# Designing a minibinder for DNA polymerase III subunit chi

How can a small helical protein grip a surface where oily side chains lie among charges and polar backbone groups? It has to cover the oily parts while finding partners for any polar groups it takes away from water. That is the problem posed by this loop-rich site on DNA polymerase III subunit chi from Sphingosinicella.

Target sequence: MSDALTPVGFYHCTRSRPFDVVPVLAGKAIEAGHRVLVHASHGNELDALDSHLWTYDPGSFLPHGRDNPAVQPVLLSDDFAPANGADLLISVGGKLPGDPAVFARVLYLFDGNDEDSLTAARAHWRALKAREGVQPVYWTQSEKGGWQKAG

Starting binder sequence: NGPAAQELLRIVRDAETGNLEVVREAVRVGRQVDSGNERFKNFIRLLEKLEESLVANPHSAPLLEAKALEVMRALAEFLEENAEEFGVRL

In silico complex, binder last:
């Protein structure tokens, strides 16, 4: 049983698209020793993300997959079950699991230039502020693209 | 190391696809090259990760094969640029 609250970071993406932020955050998480689940709600989103993670950097790539969960350091899924042993969730599809505290850390990425995404993020924020076991934290992008804690 | 490095150059330069069979052969031969060169070692590690990814991700095979071929072409160029160090003949 953990006494610590699960941080749920709300990443208000303005200078970057959520999909462009995923390789940076997942890469840092892997370097820190996490296994990662990346959630998107629809198959076409998962296909686009899969392709992006193989091709975003000409000199490198982020090992990941939708198949064979147990071997994936980064699992792409439309389900919140951490079938690869993930302790860190990155959500880009606008959804959160029913109990975010099953993860050690949650990163909720949303498009700050999309009104529906903002509305969904605000609703999630309010729900989590009322919930025990989690600690919502808000991040914004500076003019240079770096992340700043805003609450 | 010359003979192993020469064989590696042939494999990665002549490859027409980055399929699993070709990547496995490049990794096998690349591991026989005894080199302290960090860029070379990173190429071999990258090919090893591509091998693992090709096995693990059949749905991504076309994208992974294209990436693997790109890496092998870069390794071929690297070996040609460092031919004296690796004992390869151009």
């Amino acid at each position: 049983m953990s006494d610590a609250l699960t941080p749920v970071g709300f990443y208000h993406c303005t200078r970057s698209r959520p999909f462009d932020v995923v390789p940076v955050l997942a890469g840092k998480a892997i370097e820190a020793g996490h296994r990662v689940l990346v959630h998107a709600s629809h198959g076409n989103e998962l296909d686009a993300l899969d392709s992006h993670l193989w091709t975003y950097d000409p000199g490198s790539f982020l090992p990941h997959g939708r198949d064979n969960p147990a071997v994936q350091p980064v699992l792409l899924s439309d389900d919140f079950a951490p079938a690869n042993g993930a302790d860190l969730l990155i959500s880009v599809g606008g959804k959160l699991p029913g109990d975010p505290a099953v993860f050690a850390r949650v990163l909720y990425l949303f498009d700050g230039n999309d009104e529906d995404s903002l509305t969904a993020a605000r609703a999630h924020w309010r729900a989590l502020k009322a919930r025990e076991g989690v600690q919502p934290v808000y991040w914004t992008q500076s003019e240079k693209g770096g992340w700043q804690k805003a609450g | 190391n010359g003979p192993a490095a020469q064989e590696l150059l042939r494999i990665v330069r002549d490859a027409e696809t980055g399929n699993l069979e070709v990547v496995r052969e490049a990794v096998r031969v690349g591991r026989q090259v005894d080199s302290g060169n960090e860029r070379f070692k990173n190429f071999i590690r990258l090919l090893e990760k591509l091998e693992e990814s090709l096995v693990a991700n059949p749905h991504s095979a076309p994208l992974l094969e294209a990436k693997a071929l790109e890496v092998m072409r870069a390794l071929a160029e690297f070996l040609e640029e460092n031919a004296e160090e690796f004992g390869v003949r151009l």

All structures, and all verdicts on binding, are computed rather than measured. Each step modifies the running best, initially the starting binder, which has no reliable bound pose.

## Step 1: L50S and L63D

Binder residues L50 (helix 3) and L63 (helix 4) have no established contacts. Would L50S with L63D make a stronger or weaker binder?

Prediction: Weaker. The pose remains uncertain, so contacts cannot explain why. The starting binder stays.

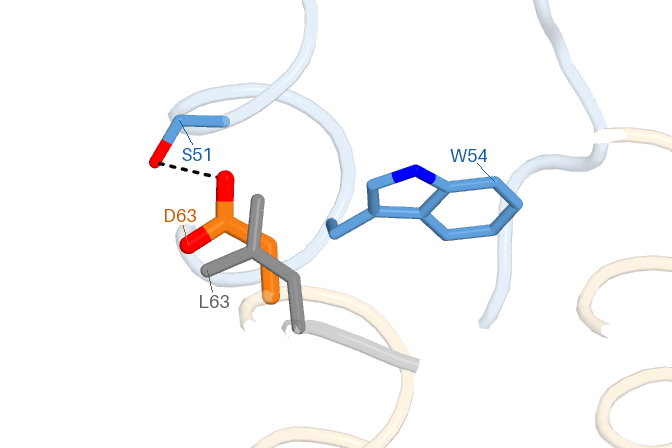
L63D near target S51 and W54, with the old side chain gray, the new one orange and target residues blue. Each close-up shows one of several predicted models, with close polar atoms joined by dashes; a bond that most other predictions lack is treated as absent in the text.

## Step 2: S60V

Binder S60 lies in a loop, with no known partner. How does S60V affect binding?

Prediction: It impairs binding. No dependable pose emerges to suggest a reason, and serine stays.

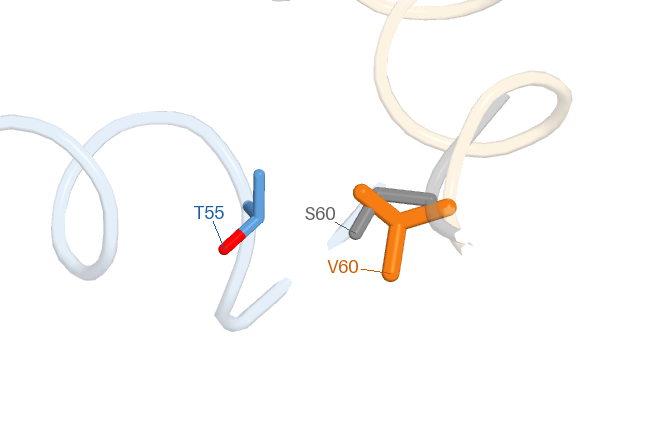
S60V near target T55, with the old binder laid onto the new pose.

## Step 3: N57Y and K67V

Neither binder N57 (loop) nor K67 (helix 4) can be placed against the target. Would the N57Y, K67V variant bind less well than the running best?

Prediction: Yes, less well. Its placement is also unresolved, and neither replacement can be blamed alone.

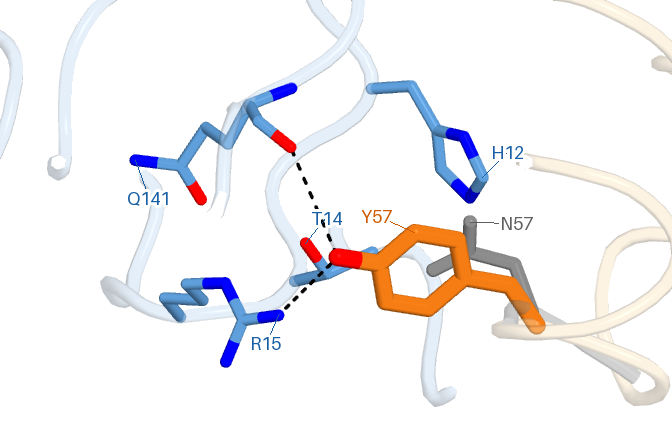
N57Y near target H12, T14, R15 and Q141, with the old binder laid onto the new pose.

## Step 4: N57L

At the same binder loop position, would N57L tighten or loosen the grip?

Prediction: Loosen it. There are still no trustworthy contacts to interpret, and the replacement is dropped.

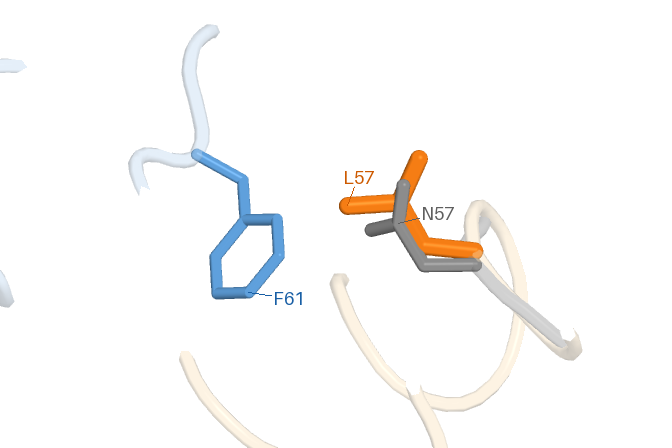
N57L near target F61, with the old binder laid onto the new pose.

## Step 5: L63R

Binder L63, in helix 4, has no assigned partner. Would L63R be worth keeping?

Prediction: Yes, binding improves, and this becomes the running best. A credible pose appears, with R63 lying against target W54. Arginine may suit this spot because it can cover an aromatic ring while keeping its charge in water.

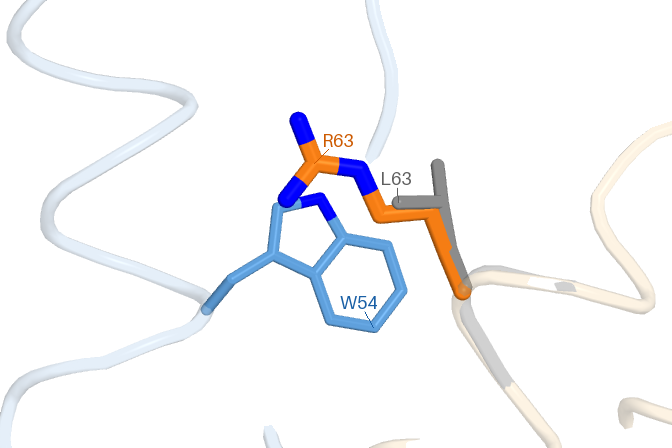
L63R beside target W54, with the old binder laid onto the new pose.

## Step 6: K49L and K67R

Binder K49 (helix 3) touches target F61. Binder K67 rests against target W54 and F61 and hydrogen-bonds to the backbone of W54, D57 and S60. Is K49L with K67R deleterious?

Prediction: Yes, and both are dropped. The pose becomes uncertain. Arginine may fit poorly where lysine's compact tip meets the backbone, though this step does not separate the replacements.

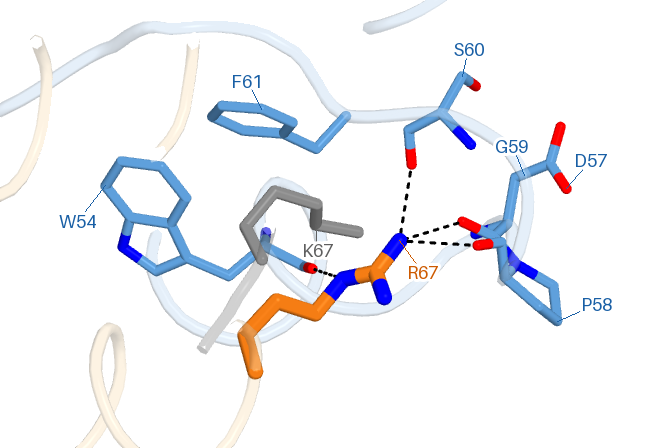
K67R among target W54, D57, P58, G59, S60 and F61.

## Step 7: R63I and K67M

Binder R63 and K67 both touch target W54, and K67 also bonds to the target backbone. Would R63I with K67M give a stronger or weaker binder?

Prediction: Much weaker, with no reliable pose. Methionine cannot donate lysine's hydrogen bonds, a plausible cause, although losing R63 may contribute.

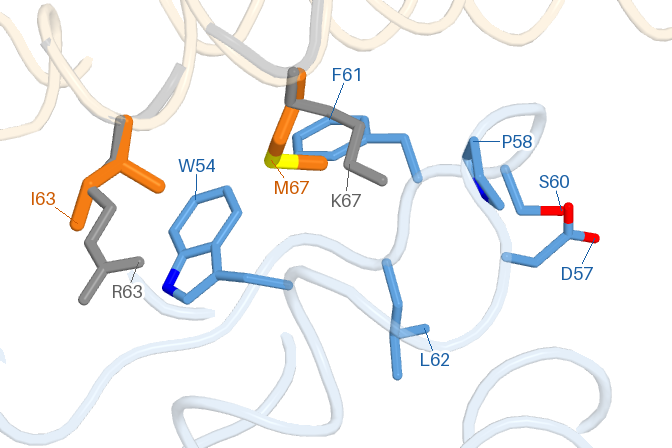
K67M and R63I near target W54, D57, S60 and F61, with the variant laid onto the earlier pose.

## Step 8: F43L and L50A

In binder helix 3, F43 grazes target G59 and L50 sits against target F61. What do F43L and L50A do to binding?

Prediction: They impair it, and the pose becomes doubtful. Both shrink hydrophobic side chains, possibly leaving gaps at the interface or within the binder.

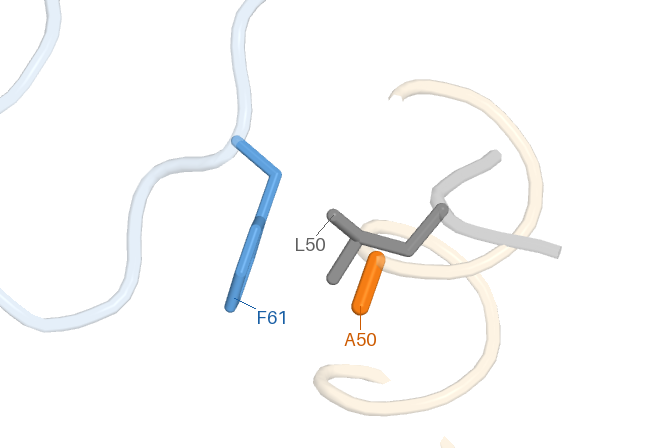
L50A beside target F61.

## Step 9: L64F

Binder L64, in helix 4, nestles against target W54 and F61. Would the L64F variant bind less well than the running best?

Prediction: Yes, far less well. It has no convincing placement, perhaps because a larger, rigid ring cannot fit beside the target's two aromatics.

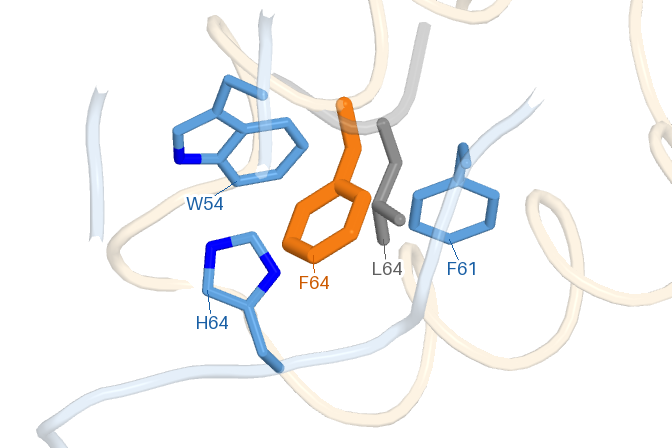
L64F near target W54, F61 and H64.

## Step 10: L46I and N57Q

Binder L46 (helix 3) touches target S60 and F61, while binder N57 touches target V71. Would L46I with N57Q tighten or loosen the grip?

Prediction: Tighten it greatly, and both are carried forward. Each keeps its partners, and Q57 adds a hydrogen bond to target Q72. Binder K49 also gains contact with target P63, and binder V71 with target G59. Glutamine's longer reach or isoleucine's different shape may seat the binder better, but their contributions are not separated.

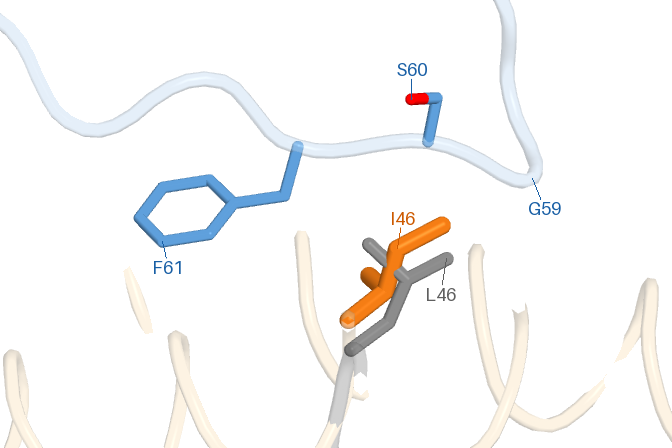
L46I beside target G59, S60 and F61.

## Step 11: K49Y and H59Y

Binder K49 touches target F61 and P63, while binder loop residue H59 has no lasting contact. Would K49Y and H59Y be worth adopting?

Prediction: Yes, binding improves, and both join the running best. Y49 keeps those partners and adds target I30, while Y59 finds no steady partner. Binder R45 gains a salt bridge with target E31, and binder A56 meets target V71. The Y49 ring may cover this hydrophobic patch better, though Y59 could help indirectly.

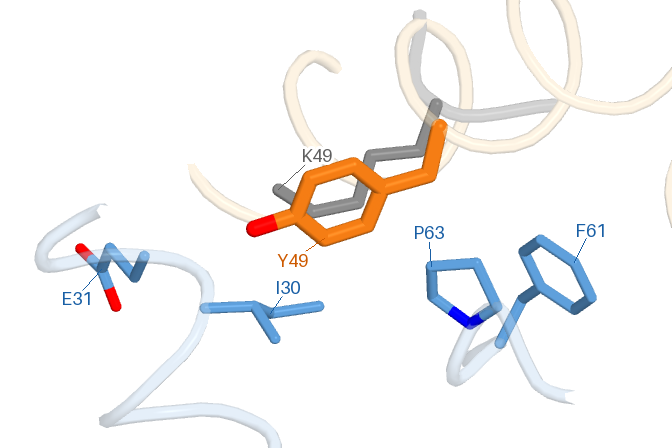
K49Y among target I30, E31, F61 and P63.

## Step 12: N19S and Y49F

Binder loop residue N19 has no steady target contact, whereas Y49 covers target I30, F61 and P63. Is N19S with Y49F deleterious?

Prediction: Yes, so neither is kept. F49 retains the same partners and S19 gains none, but binder A56 loses target V71. Tyrosine's hydroxyl or the binder's loop shape might matter, and the contacts do not settle which.

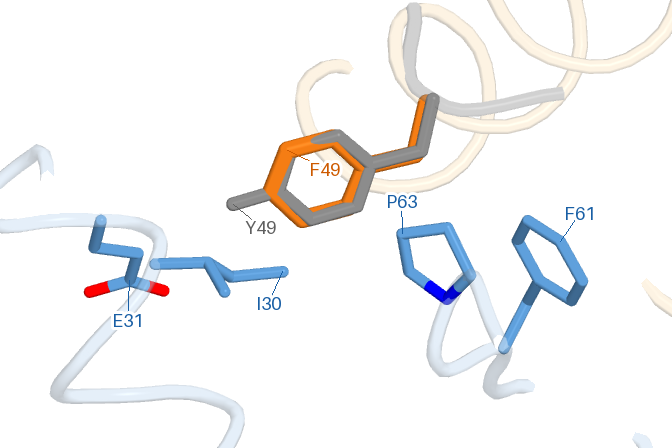
Y49F among target I30, E31, F61 and P63.

## Step 13: K67R

Binder K67 bonds to the backbone of target W54, D57 and S60 and leans on W54 and F61. Would K67R alone make a stronger or weaker binder?

Prediction: Much weaker, and the pose is no longer reliable. Since the charge is preserved, geometry probably matters: arginine's broad, flat tip may not fit where lysine's small ammonium group does.

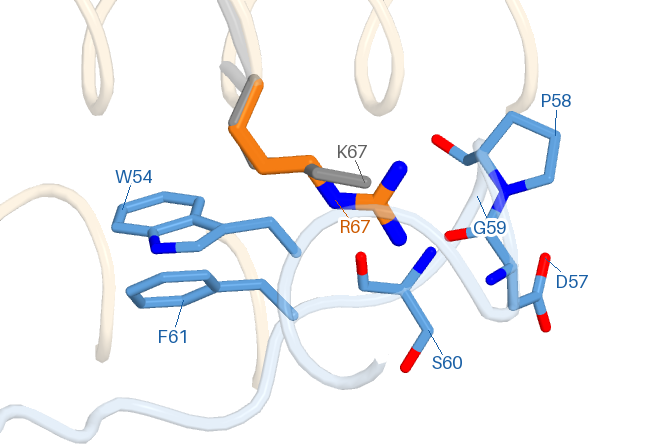
K67R near target W54, D57, S60 and F61, with the variant laid onto the earlier pose.

## Step 14: R45N and E70V

Binder R45 (helix 3) forms a salt bridge with target E31, and binder E70 (helix 4) touches target P58. How does binding fare with R45N and E70V?

Prediction: It is severely impaired, leaving no dependable pose. Neutral asparagine cannot keep the salt bridge, and valine suits helices less well than glutamate. Either could contribute.

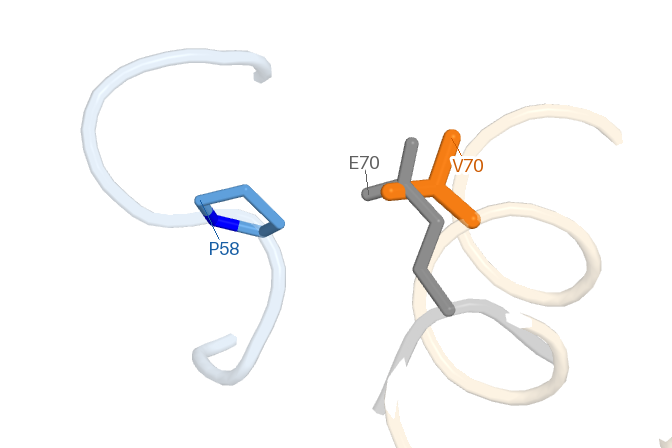
E70V beside target P58.

## Step 15: I46S

Binder I46 rests against target S60 and F61. Would the I46S variant bind less well than the running best?

Prediction: No, it would bind better, and it is kept. S46 retains both partners and hydrogen-bonds to the F61 backbone. Binder R39 gains a salt bridge with target D57, and binder N42 a hydrogen bond to target S60, although binder V71 loses touch with that serine. A small polar side chain may let helix 3 settle closer to the target loop.

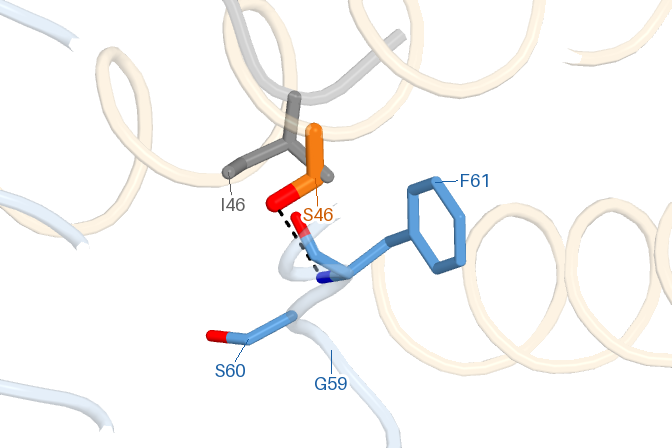
I46S beside target G59, S60 and F61.

## Step 16: S46N and Y49L

Binder S46 touches target S60 and bonds to the F61 backbone, while Y49 covers target I30, F61 and P63. Would S46N with Y49L tighten or loosen the grip?

Prediction: Loosen it. L49 keeps the same partners. N46 still touches target S60 but bonds to the G59 backbone instead, and the links made by binder R39 and N42 disappear. The larger asparagine may displace helix 3, though losing tyrosine could also count.

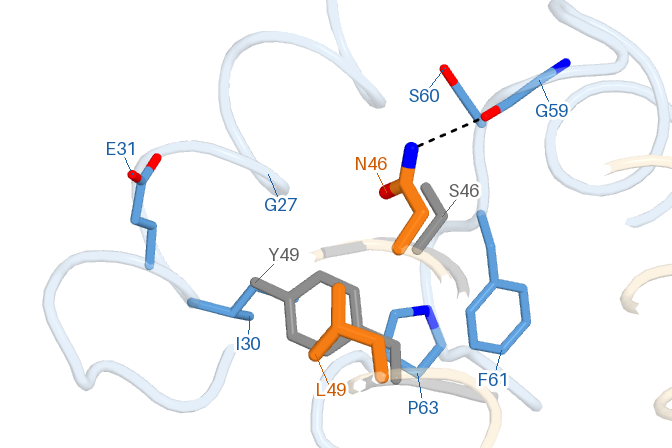
Y49L and S46N near target I30, E31, G59, S60, F61 and P63.

## Which design comes out best?

The design from step 15 does, carrying I46S, K49Y, N57Q, H59Y and L63R relative to the start. It has a confidently modelled interface and is predicted to bind far better than the starting binder.

Final sequence: NGPAAQELLRIVRDAETGNLEVVREAVRVGRQVDSGNERFKNFIRSLEYLEESLVAQPYSAPRLEAKALEVMRALAEFLEENAEEFGVRL

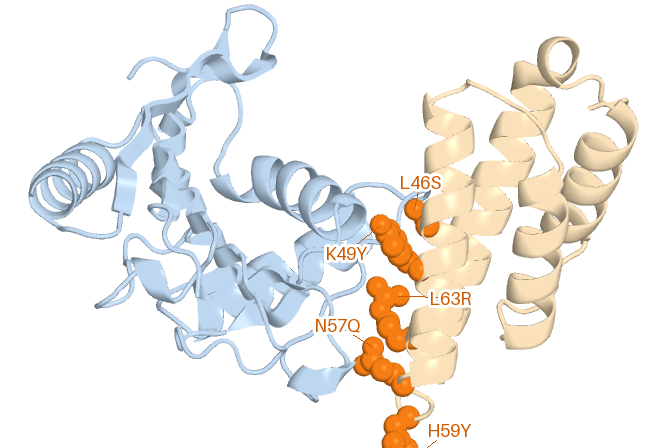
The final complex, with the target pale blue, the binder pale orange and side chains that differ from the start as orange spheres.

## What does this target want from a binder?

The predictions favor two helices gathered around target W54 and the loop from D57 to P63. The clearest preferences are lysine at binder position 67, bonding to the target backbone, and leucine at 64, against target W54 and F61. Arginine at 63 suits W54, and a small serine at 46 suits the F61 backbone.

With evidence only from paired replacements, they also favor binder Y49 over the target's I30, F61 and P63 patch, Q57 reaching target Q72, and R45 pairing with target E31, along with keeping F43, L50 and E70 against the target loop.

Above all, the predictions argue against extra bulk at the center of the interface: even the conservative-looking K67R and L64F each sharply weaken computed binding.